Mutations in an antibody Fv against a bacterial Arc-like DNA binding domain-containing protein

Target sequence: MSEYYTEASAKASKKYRDKNIKRIPLDVQNAEYETIKKHAESRNEKINGFIKRAIRETIERDNKA

Starting Fv, with heavy chain (HC) and light chain (LC) each numbered sequentially: VH: QVQLKESGPGLVAPSQSLSITCTVSGFSLKEYAVHWVRQPPGKGLEWLGVIFSSGNINYNSALMSRLSINRDNSKSQVFLKLNSLQTDDTAIYYCARDGDSFYDDNMYWGQGTLVTVSA VL: DIQMTQSPASLSASVGETVTITCRASENIYDELAWYQHKQGKSPQLLVYNAAMLAEGVPSRFSGSGSGTQFSLKINSLQPEDFGSYYCQHDLPGPYTFGGGTKLEIK

The two are predicted to dock like this:
């Protein structure tokens, strides 16, 4: 928990994120989640970072077709 | 709640090895990555390495010949070992739990432990 | 390895001012950049992750921006509790390098 944390600062942080960030939901089965996690970490990435990289590389690949 | 605490030797002679234990509570090492970071006096933060929840480890490339990280999940402990100590290894050493966007995005740090390498 | 170049190395500002700290990566790191605050005698504290996402409880006067190789941390309306050192860190596959730091002094 941040040293700055208050109820008011938590609300302000949420409002900032809601205005500036788009969440894309992604559901996977538990076994697939573990596969994704293991792969990302074997490449020294966090799961979210791996997913974003995979999307970027797919878009690049598709645009070259 | 989530806590991390570093325990180290305080004073160590050059050429010896440094061992620091990070004892954690409030989370499982099987679910979150733990980083090691140090700060030499008057200098900036230096990332040393990470052990991921899967057990995979990544090291600072400048230090990897002397550095090892291990853990004991049943004791909730992460270990840092740095061999062939020099005086410029003097620093405050921290362990930190990384965030996980699926569980808890917050990052938590230990209080740090000063290790002085001096003859 | 990816090198992080942070500027300025030190900065003096008054309460109420707006300051900006920059960080440059030697390679494209997309948005995989975090900002930390480190005050004397305390542990570091995450302020921003993924370039622009505020950590829980961090005041909205802090904001991160940038992508690719250039990133900024902006602090609007500085408060007395904001003085200390600031570091960027990339977390694209390792090593997870910190910038050299910016010491922010009030007054």
């Amino acid at each position: 928990m941040s040293e700055y944390y208050t109820e008011a600062s938590a609300k302000a942080s949420k409002k900032y994120r809601d205005k500036n960030i788009k969440r894309i939901p992604l559901d996977v089965q538990n076994a697939e989640y573990e596969t994704i996690k293991k792969h990302a970490e074997s490449r020294n990435e966090k799961i979210n970072g791996f997913i974003k990289r995979a999307i970027r590389e797919t878009i690049e690949r598709d645009n070259k077709a | 709640q989530v806590q991390l605490k570093e325990s180290g030797p305080g004073l160590v002679a050059p050429s010896q090895s440094l061992s620091i234990t990070c004892t954690v509570s409030g989370f499982s090492l099987k679910e979150y990555a733990v980083h090691w970071v140090r700060q030499p006096p008057g200098k900036g933060l230096e990332w040393l390495g990470v052990i991921f929840s899967s057990g995979n480890i990544n090291y600072n490339s400048a230090l990897m010949s002397r550095l090892s990280i291990n853990r004991d999940n049943s004791k909730s402990q992460v270990f840092l070992k740095l061999n062939s100590l020099q005086t410029d290894d003097t620093a405050i050493y921290y362990c930190a739990r990384d965030g996980d966007s699926f569980y808890d995005d917050n990052m938590y740090w230990g209080q740090g432990t000063l290790v002085t390498v001096s003859a | 390895d990816i090198q992080m170049t942070q500027s300025p190395a030190s900065l003096s500002a008054s309460v109420g001012e707006t300051v900006t700290i920059t960080c440059r990566a030697s390679e494209n790191i997309y948005d995989e950049l975090a900002w930390y605050q480190h005050k004397q005698g305390k542990s570091p504290q995450l302020l921003v992750y993924n370039a622009a996402m505020l950590a829980e409880g961090v005041p909205s006067r802090f904001s991160g921006s940038g992508s690719g190789t250039q990133f900024s941390l902006k602090i609007n309306s500085l408060q007395p509790e904001d003085f200390g050192s600031y570091y960027c860190q990339h977390d694209l596959p390792g090593p997870y390098t910190f910038g050299g730091g910016t010491k922010l002094e009030i007054k």

All structures and binding effects described here are computed predictions, not measurements.

The first variant changes HC N to H at position 56 and LC G to A at position 94. It ranks better than the start and becomes the incumbent. In CDR-H2, HC H56 preserves the asparagine's hydrogen bonds to target N44 and the E41 backbone, and its ring also reaches target S42. In CDR-L3, LC A94 forms a backbone-to-backbone hydrogen bond with target N44, which the glycine only grazed. Either mutation could be responsible.

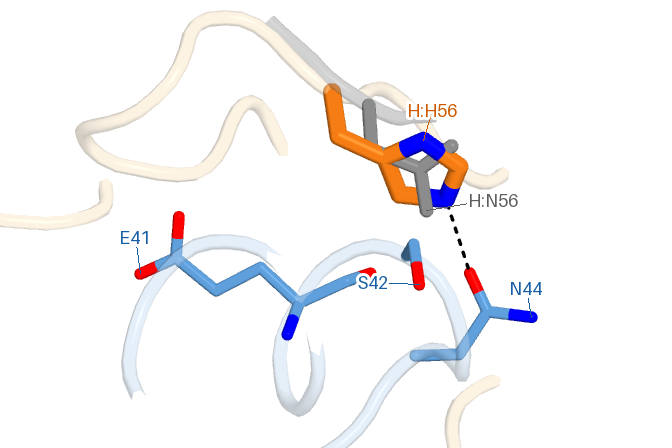
HC N to H at position 56 beside target E41, S42 and N44, with the old side chain gray, the new one orange and target residues blue. In every panel, a dashed line is a polar contact in that particular model; the text goes by what most predictions agree on, which may be fewer bonds.

Next come LC A to I at position 52 and LC Y to F at position 96. The pair is predicted to be helpful and is carried forward. LC I52, in CDR-L2, retains the backbone hydrogen bond to target Y16 and adds a hydrophobic contact with target I21. Without the hydroxyl, LC F96 gives up a hydrogen bond to the target N44 backbone and rests against target K46.

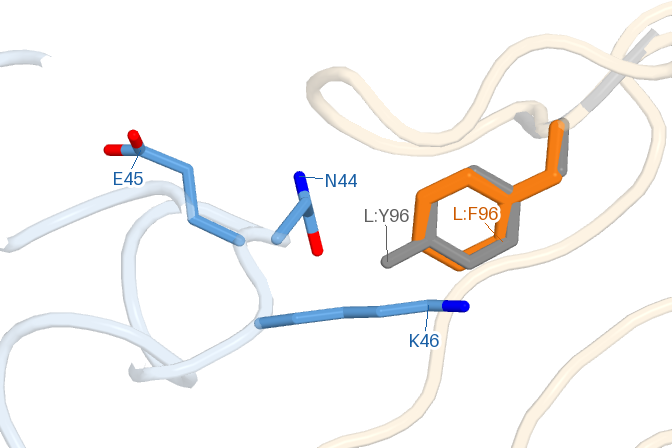
LC Y to F at position 96, with target N44, E45 and K46.

Three mutations follow: HC A to I at position 33, LC A to F at position 55 and LC P to R at position 93. This variant is more likely to bind, by the model, and takes over as incumbent. HC I33 in CDR-H1 reaches target K46, where alanine had no lasting contact; a lysine's aliphatic stem plausibly suits a hydrophobic neighbor. LC F55 meets target M1 and S2, while LC R93 lies against target N44 as the proline did.

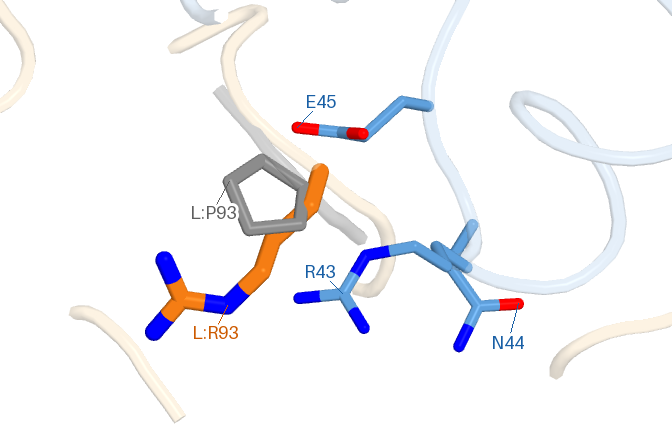
LC P to R at position 93, with target R43, N44 and E45.

LC Y to W at position 49, together with LC I to V at position 52, is predicted to be tolerated without gain, so the incumbent stays. The shorter LC V52 loses target I21, but the large framework ring of LC W49 picks it up. One contact may simply replace the other.

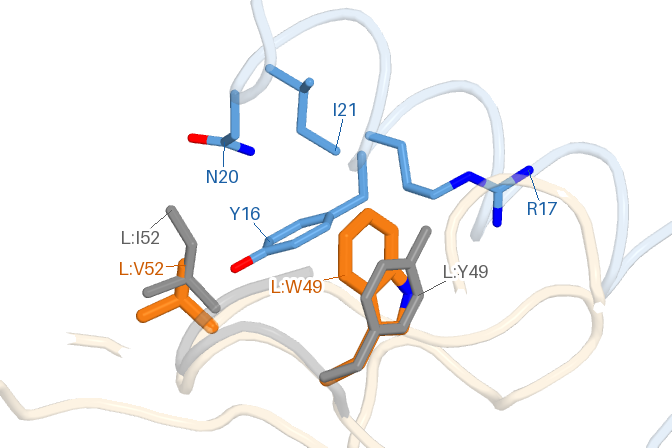
LC Y to W at position 49 and I to V at position 52, with target Y16, R17, N20 and I21.

Two reversions, LC I to A at position 52 and LC F to Y at position 96, leave the ranking about level and are not kept. LC A52 lets go of target I21, and LC Y96 trades target K46 for its old bond to the N44 backbone. The earlier benefit of this pair does not reappear in this background, and the contacts do not say why. Alanine, valine and isoleucine at LC 52 all bond to target Y16 through the backbone.

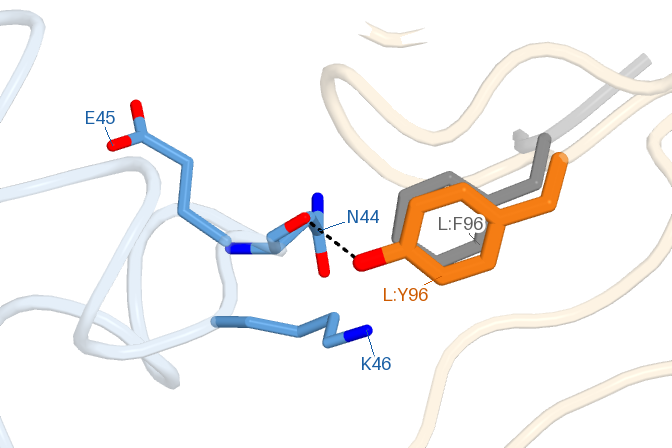
LC F to Y at position 96, with target N44, E45 and K46.

HC S to G at position 53 with LC L to F at position 92 is predicted to be harmless but no improvement, and is set aside. Glycine removes a hydrogen bond to target E41, while HC K30 gains a backbone bond to target K37, perhaps in compensation. Either residue at LC 92 only brushes target N44 and E45.

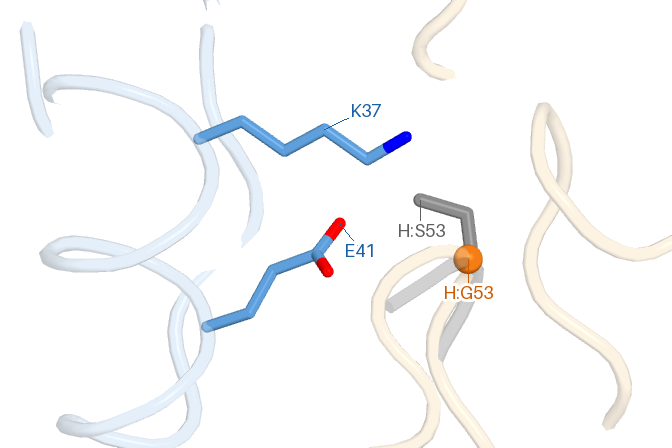
HC S to G at position 53, with target K37 and E41.

With HC N to S at position 58 and LC Y to N at position 49, predicted binding is essentially unchanged, and the incumbent holds. HC S58 loses the asparagine's hydrogen bond and close fit to target N44, and LC N49 loses a faint contact with target R17. HC S53 gains a backbone bond to target E41, which may offset these losses.

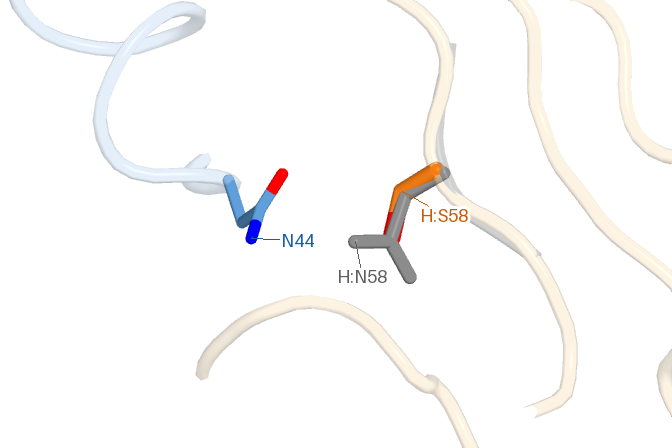
HC N to S at position 58, with target N44.

The next variant has LC F to I at position 55 and LC E to I at position 56. It is expected to be a stronger binder and becomes the incumbent. LC I55 withdraws from target M1 and S2. Where the glutamate touched target Y5 and A10, LC I56 lies along the helix at target A10, S13, K14 and R17. A branched hydrophobic side chain probably fits the alanine and the stems of the two basic residues. HC D105 also gains a salt bridge to target R17, and HC S101 a contact with target N48.

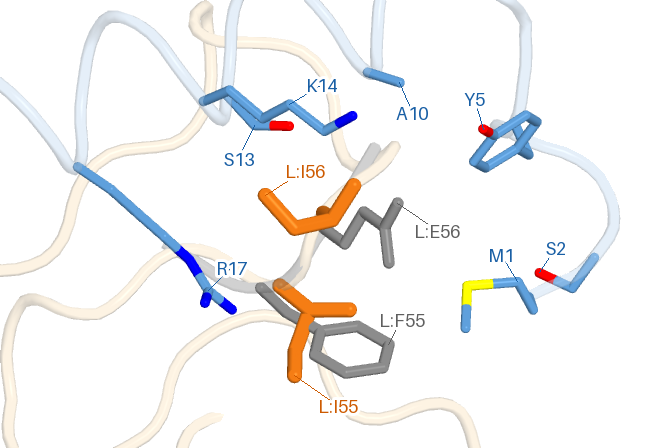
LC F to I at position 55 and E to I at position 56, with target M1, S2, Y5, A10, S13, K14 and R17.

HC I to Y at position 33, HC F to Q at position 52 and LC L to M at position 54 are together predicted to be damaging, and are dropped. HC Y33 adds hydrogen bonds to target E41 and the E45 backbone, but HC Q52 loses the phenyl ring's contact with target N44, and HC S53 and H56 each lose a bond to target E41. LC M54 keeps the leucine's contacts, so disruption of CDR-H2 is the likelier cause.

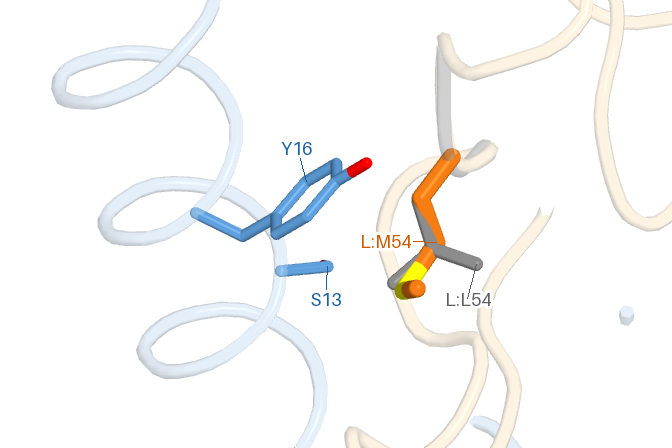
LC L to M at position 54, with target S13 and Y16.

Another triple changes HC S to G at position 101, HC D to F at position 105 and LC N to P at position 50. It ranks about the same and is not adopted. In CDR-H3, HC G101 swaps a close contact with target N48 for a backbone hydrogen bond, and HC F105 forfeits the salt bridge to target R17. LC P50 is peripheral, like the asparagine. New backbone bonds from LC Y49 and M53 to target R17 may balance the lost charge pair.

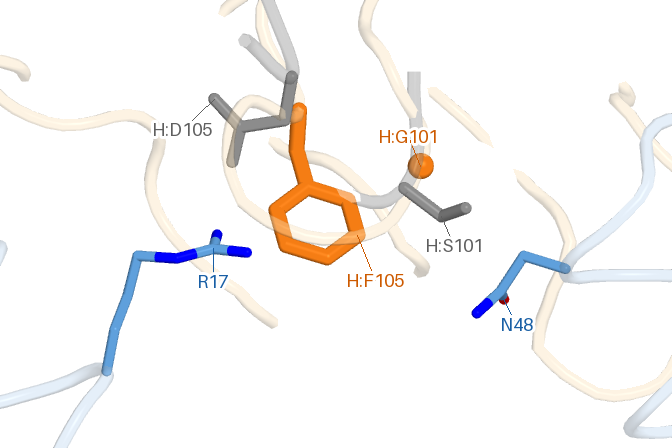
HC S to G at position 101 and D to F at position 105, with target R17 and N48.

HC D to H at position 98 plus LC L to E at position 54 gives a variant that is less likely to bind, by the model, and it is discarded. HC H98 still hydrogen bonds to target K46, but the salt bridge is gone. LC E54 keeps target Y16 while losing S13 and the backbone bond to R17, and neighboring CDR-L2 contacts loosen. Removing a complementary charge and putting a charge against an aromatic ring could each cost something.

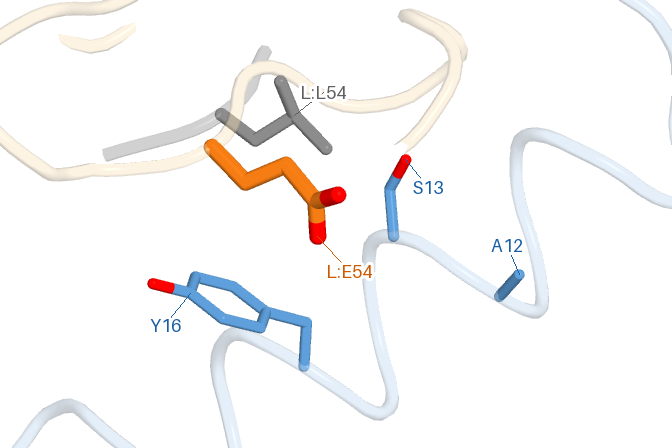
LC L to E at position 54, with target A12, S13 and Y16.

Exchanging HC F to Y at position 52 and LC Y to F at position 49 is predicted to be neutral, leaving the incumbent in place. HC Y52 keeps a ring against target E41 and N44, reaches E45 and bonds to the N44 backbone, though HC S53 loses a backbone bond to target E41. LC F49 skims target R17 just as the tyrosine did.

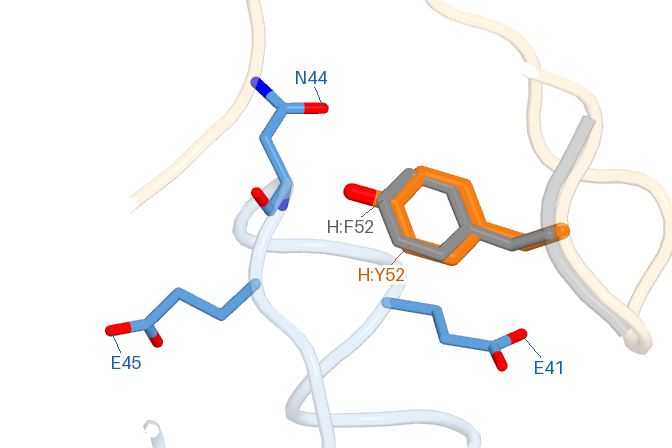
HC F to Y at position 52, with target E41, N44 and E45.

HC N to I at position 106 with LC I to E at position 56 ranks worse and is rejected. HC 106 has little contact in either form. LC E56 returns to target Y5 and A10, abandoning S13, K14 and R17, and the salt bridge from HC D105 to target R17 disappears. This supports a preference for isoleucine at LC 56, although no variant tests it alone.

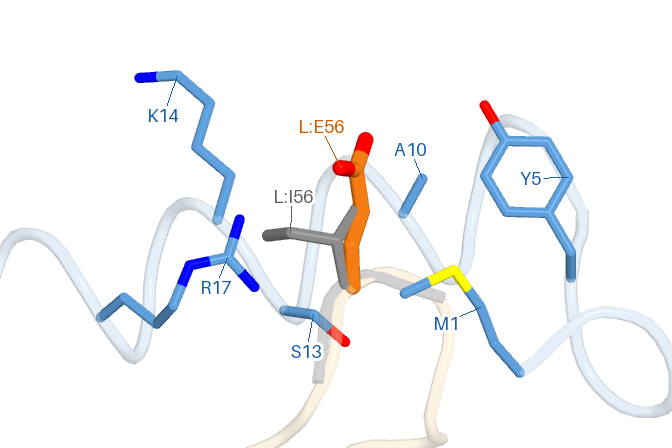
LC I to E at position 56, with target M1, Y5, A10, S13, K14 and R17.

Changing HC H to Q at position 35 and HC S to T at position 101 makes no clear difference to predicted binding, and neither is kept. Both residues at HC 35 sit at the fringe of target K46, and threonine meets target N48 as serine does.

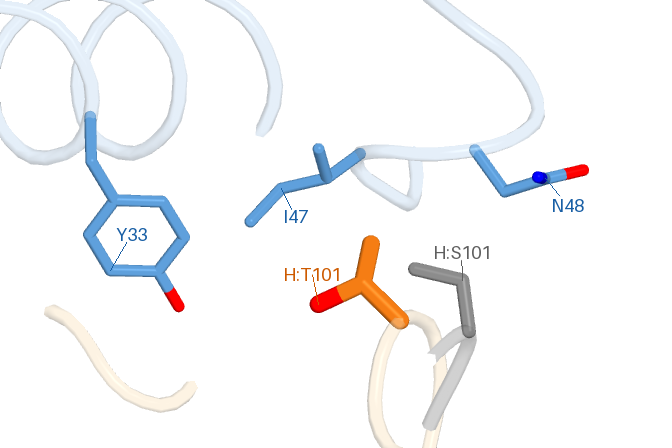
HC S to T at position 101, with target Y33, I47 and N48.

HC S to T at position 54 and LC A to G at position 94 are predicted to be tolerated, with no advantage over the incumbent, which remains. HC T54 preserves both hydrogen bonds to target E41 and adds contact with target K37 and K38. LC G94 keeps the backbone bond to target N44, so that bond does not require alanine here, but several side-chain contacts with N44 fade.

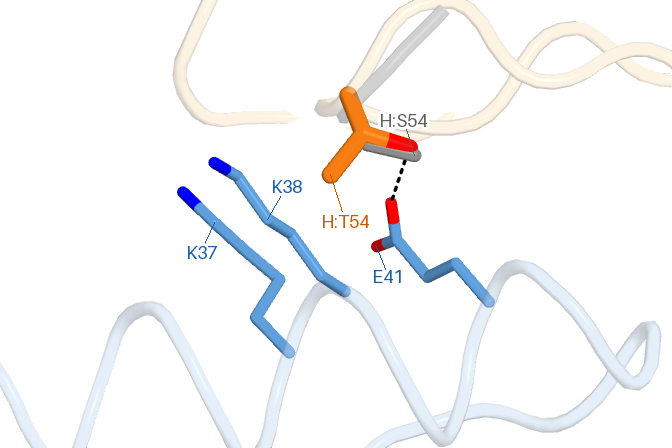
HC S to T at position 54, with target K37, K38 and E41.

HC S to H at position 54 with LC L to N at position 92 ranks level with the incumbent and does not replace it. HC H54 also holds both bonds to target E41 and touches K38, while LC N92 stays marginal. HC H56 loses its bond to the target E41 backbone and LC E32 its salt bridge to target K52, possibly cancelling any gain.

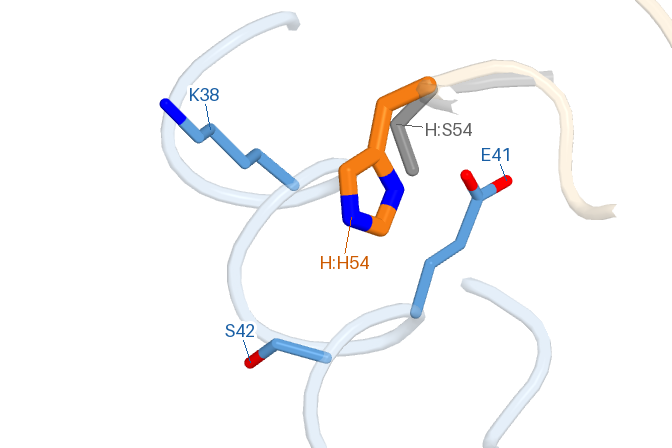
HC S to H at position 54, with target K38, E41 and S42.

The best design is the eighth variant, which ranks far better than the start and has a confidently predicted interface. It carries HC I33 and H56, and LC I52, I55, I56, R93, A94 and F96.

Final sequence: VH: QVQLKESGPGLVAPSQSLSITCTVSGFSLKEYIVHWVRQPPGKGLEWLGVIFSSGHINYNSALMSRLSINRDNSKSQVFLKLNSLQTDDTAIYYCARDGDSFYDDNMYWGQGTLVTVSA VL: DIQMTQSPASLSASVGETVTITCRASENIYDELAWYQHKQGKSPQLLVYNAIMLIIGVPSRFSGSGSGTQFSLKINSLQPEDFGSYYCQHDLRAPFTFGGGTKLEIK

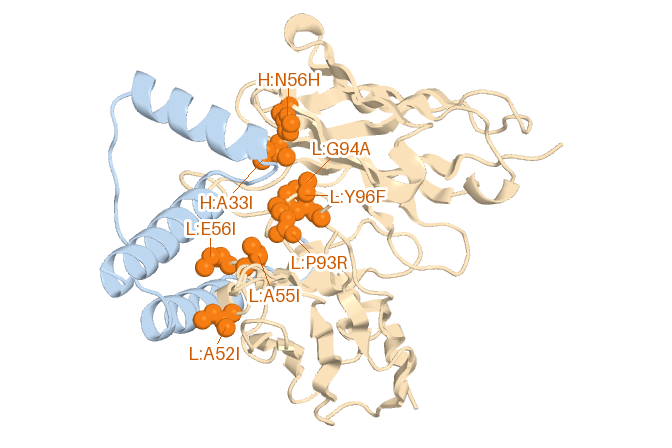
The final complex, with the target pale blue, the binder pale orange and side chains that differ from the start as orange spheres.

The predictions favor hydrophobic CDR-L2 side chains along the target helix from A10 to I21, particularly isoleucine at LC 56 and leucine at LC 54. At target E41 and N44, they favor an aromatic ring at HC 52, hydrogen-bonding residues at HC 54 and 56, and backbone pairing from LC 94. Target K46 suits hydrophobic HC I33 alongside acidic HC D98 and LC D91.

Other contacts persist but are never mutated: LC D31 and E32 pair with target K52, LC K39 and K42 pair with target E3, the LC framework surrounds target Y4, and HC F102 meets target Y33. LC 49 and 92 and HC 101 accept varied residues without predicted gain.

The predictions argue against glutamate at LC 54 or 56, losing the acid at HC 98, and combining tyrosine at HC 33 with glutamine at HC 52. Because mutations always come in groups, these single-position preferences remain inferences.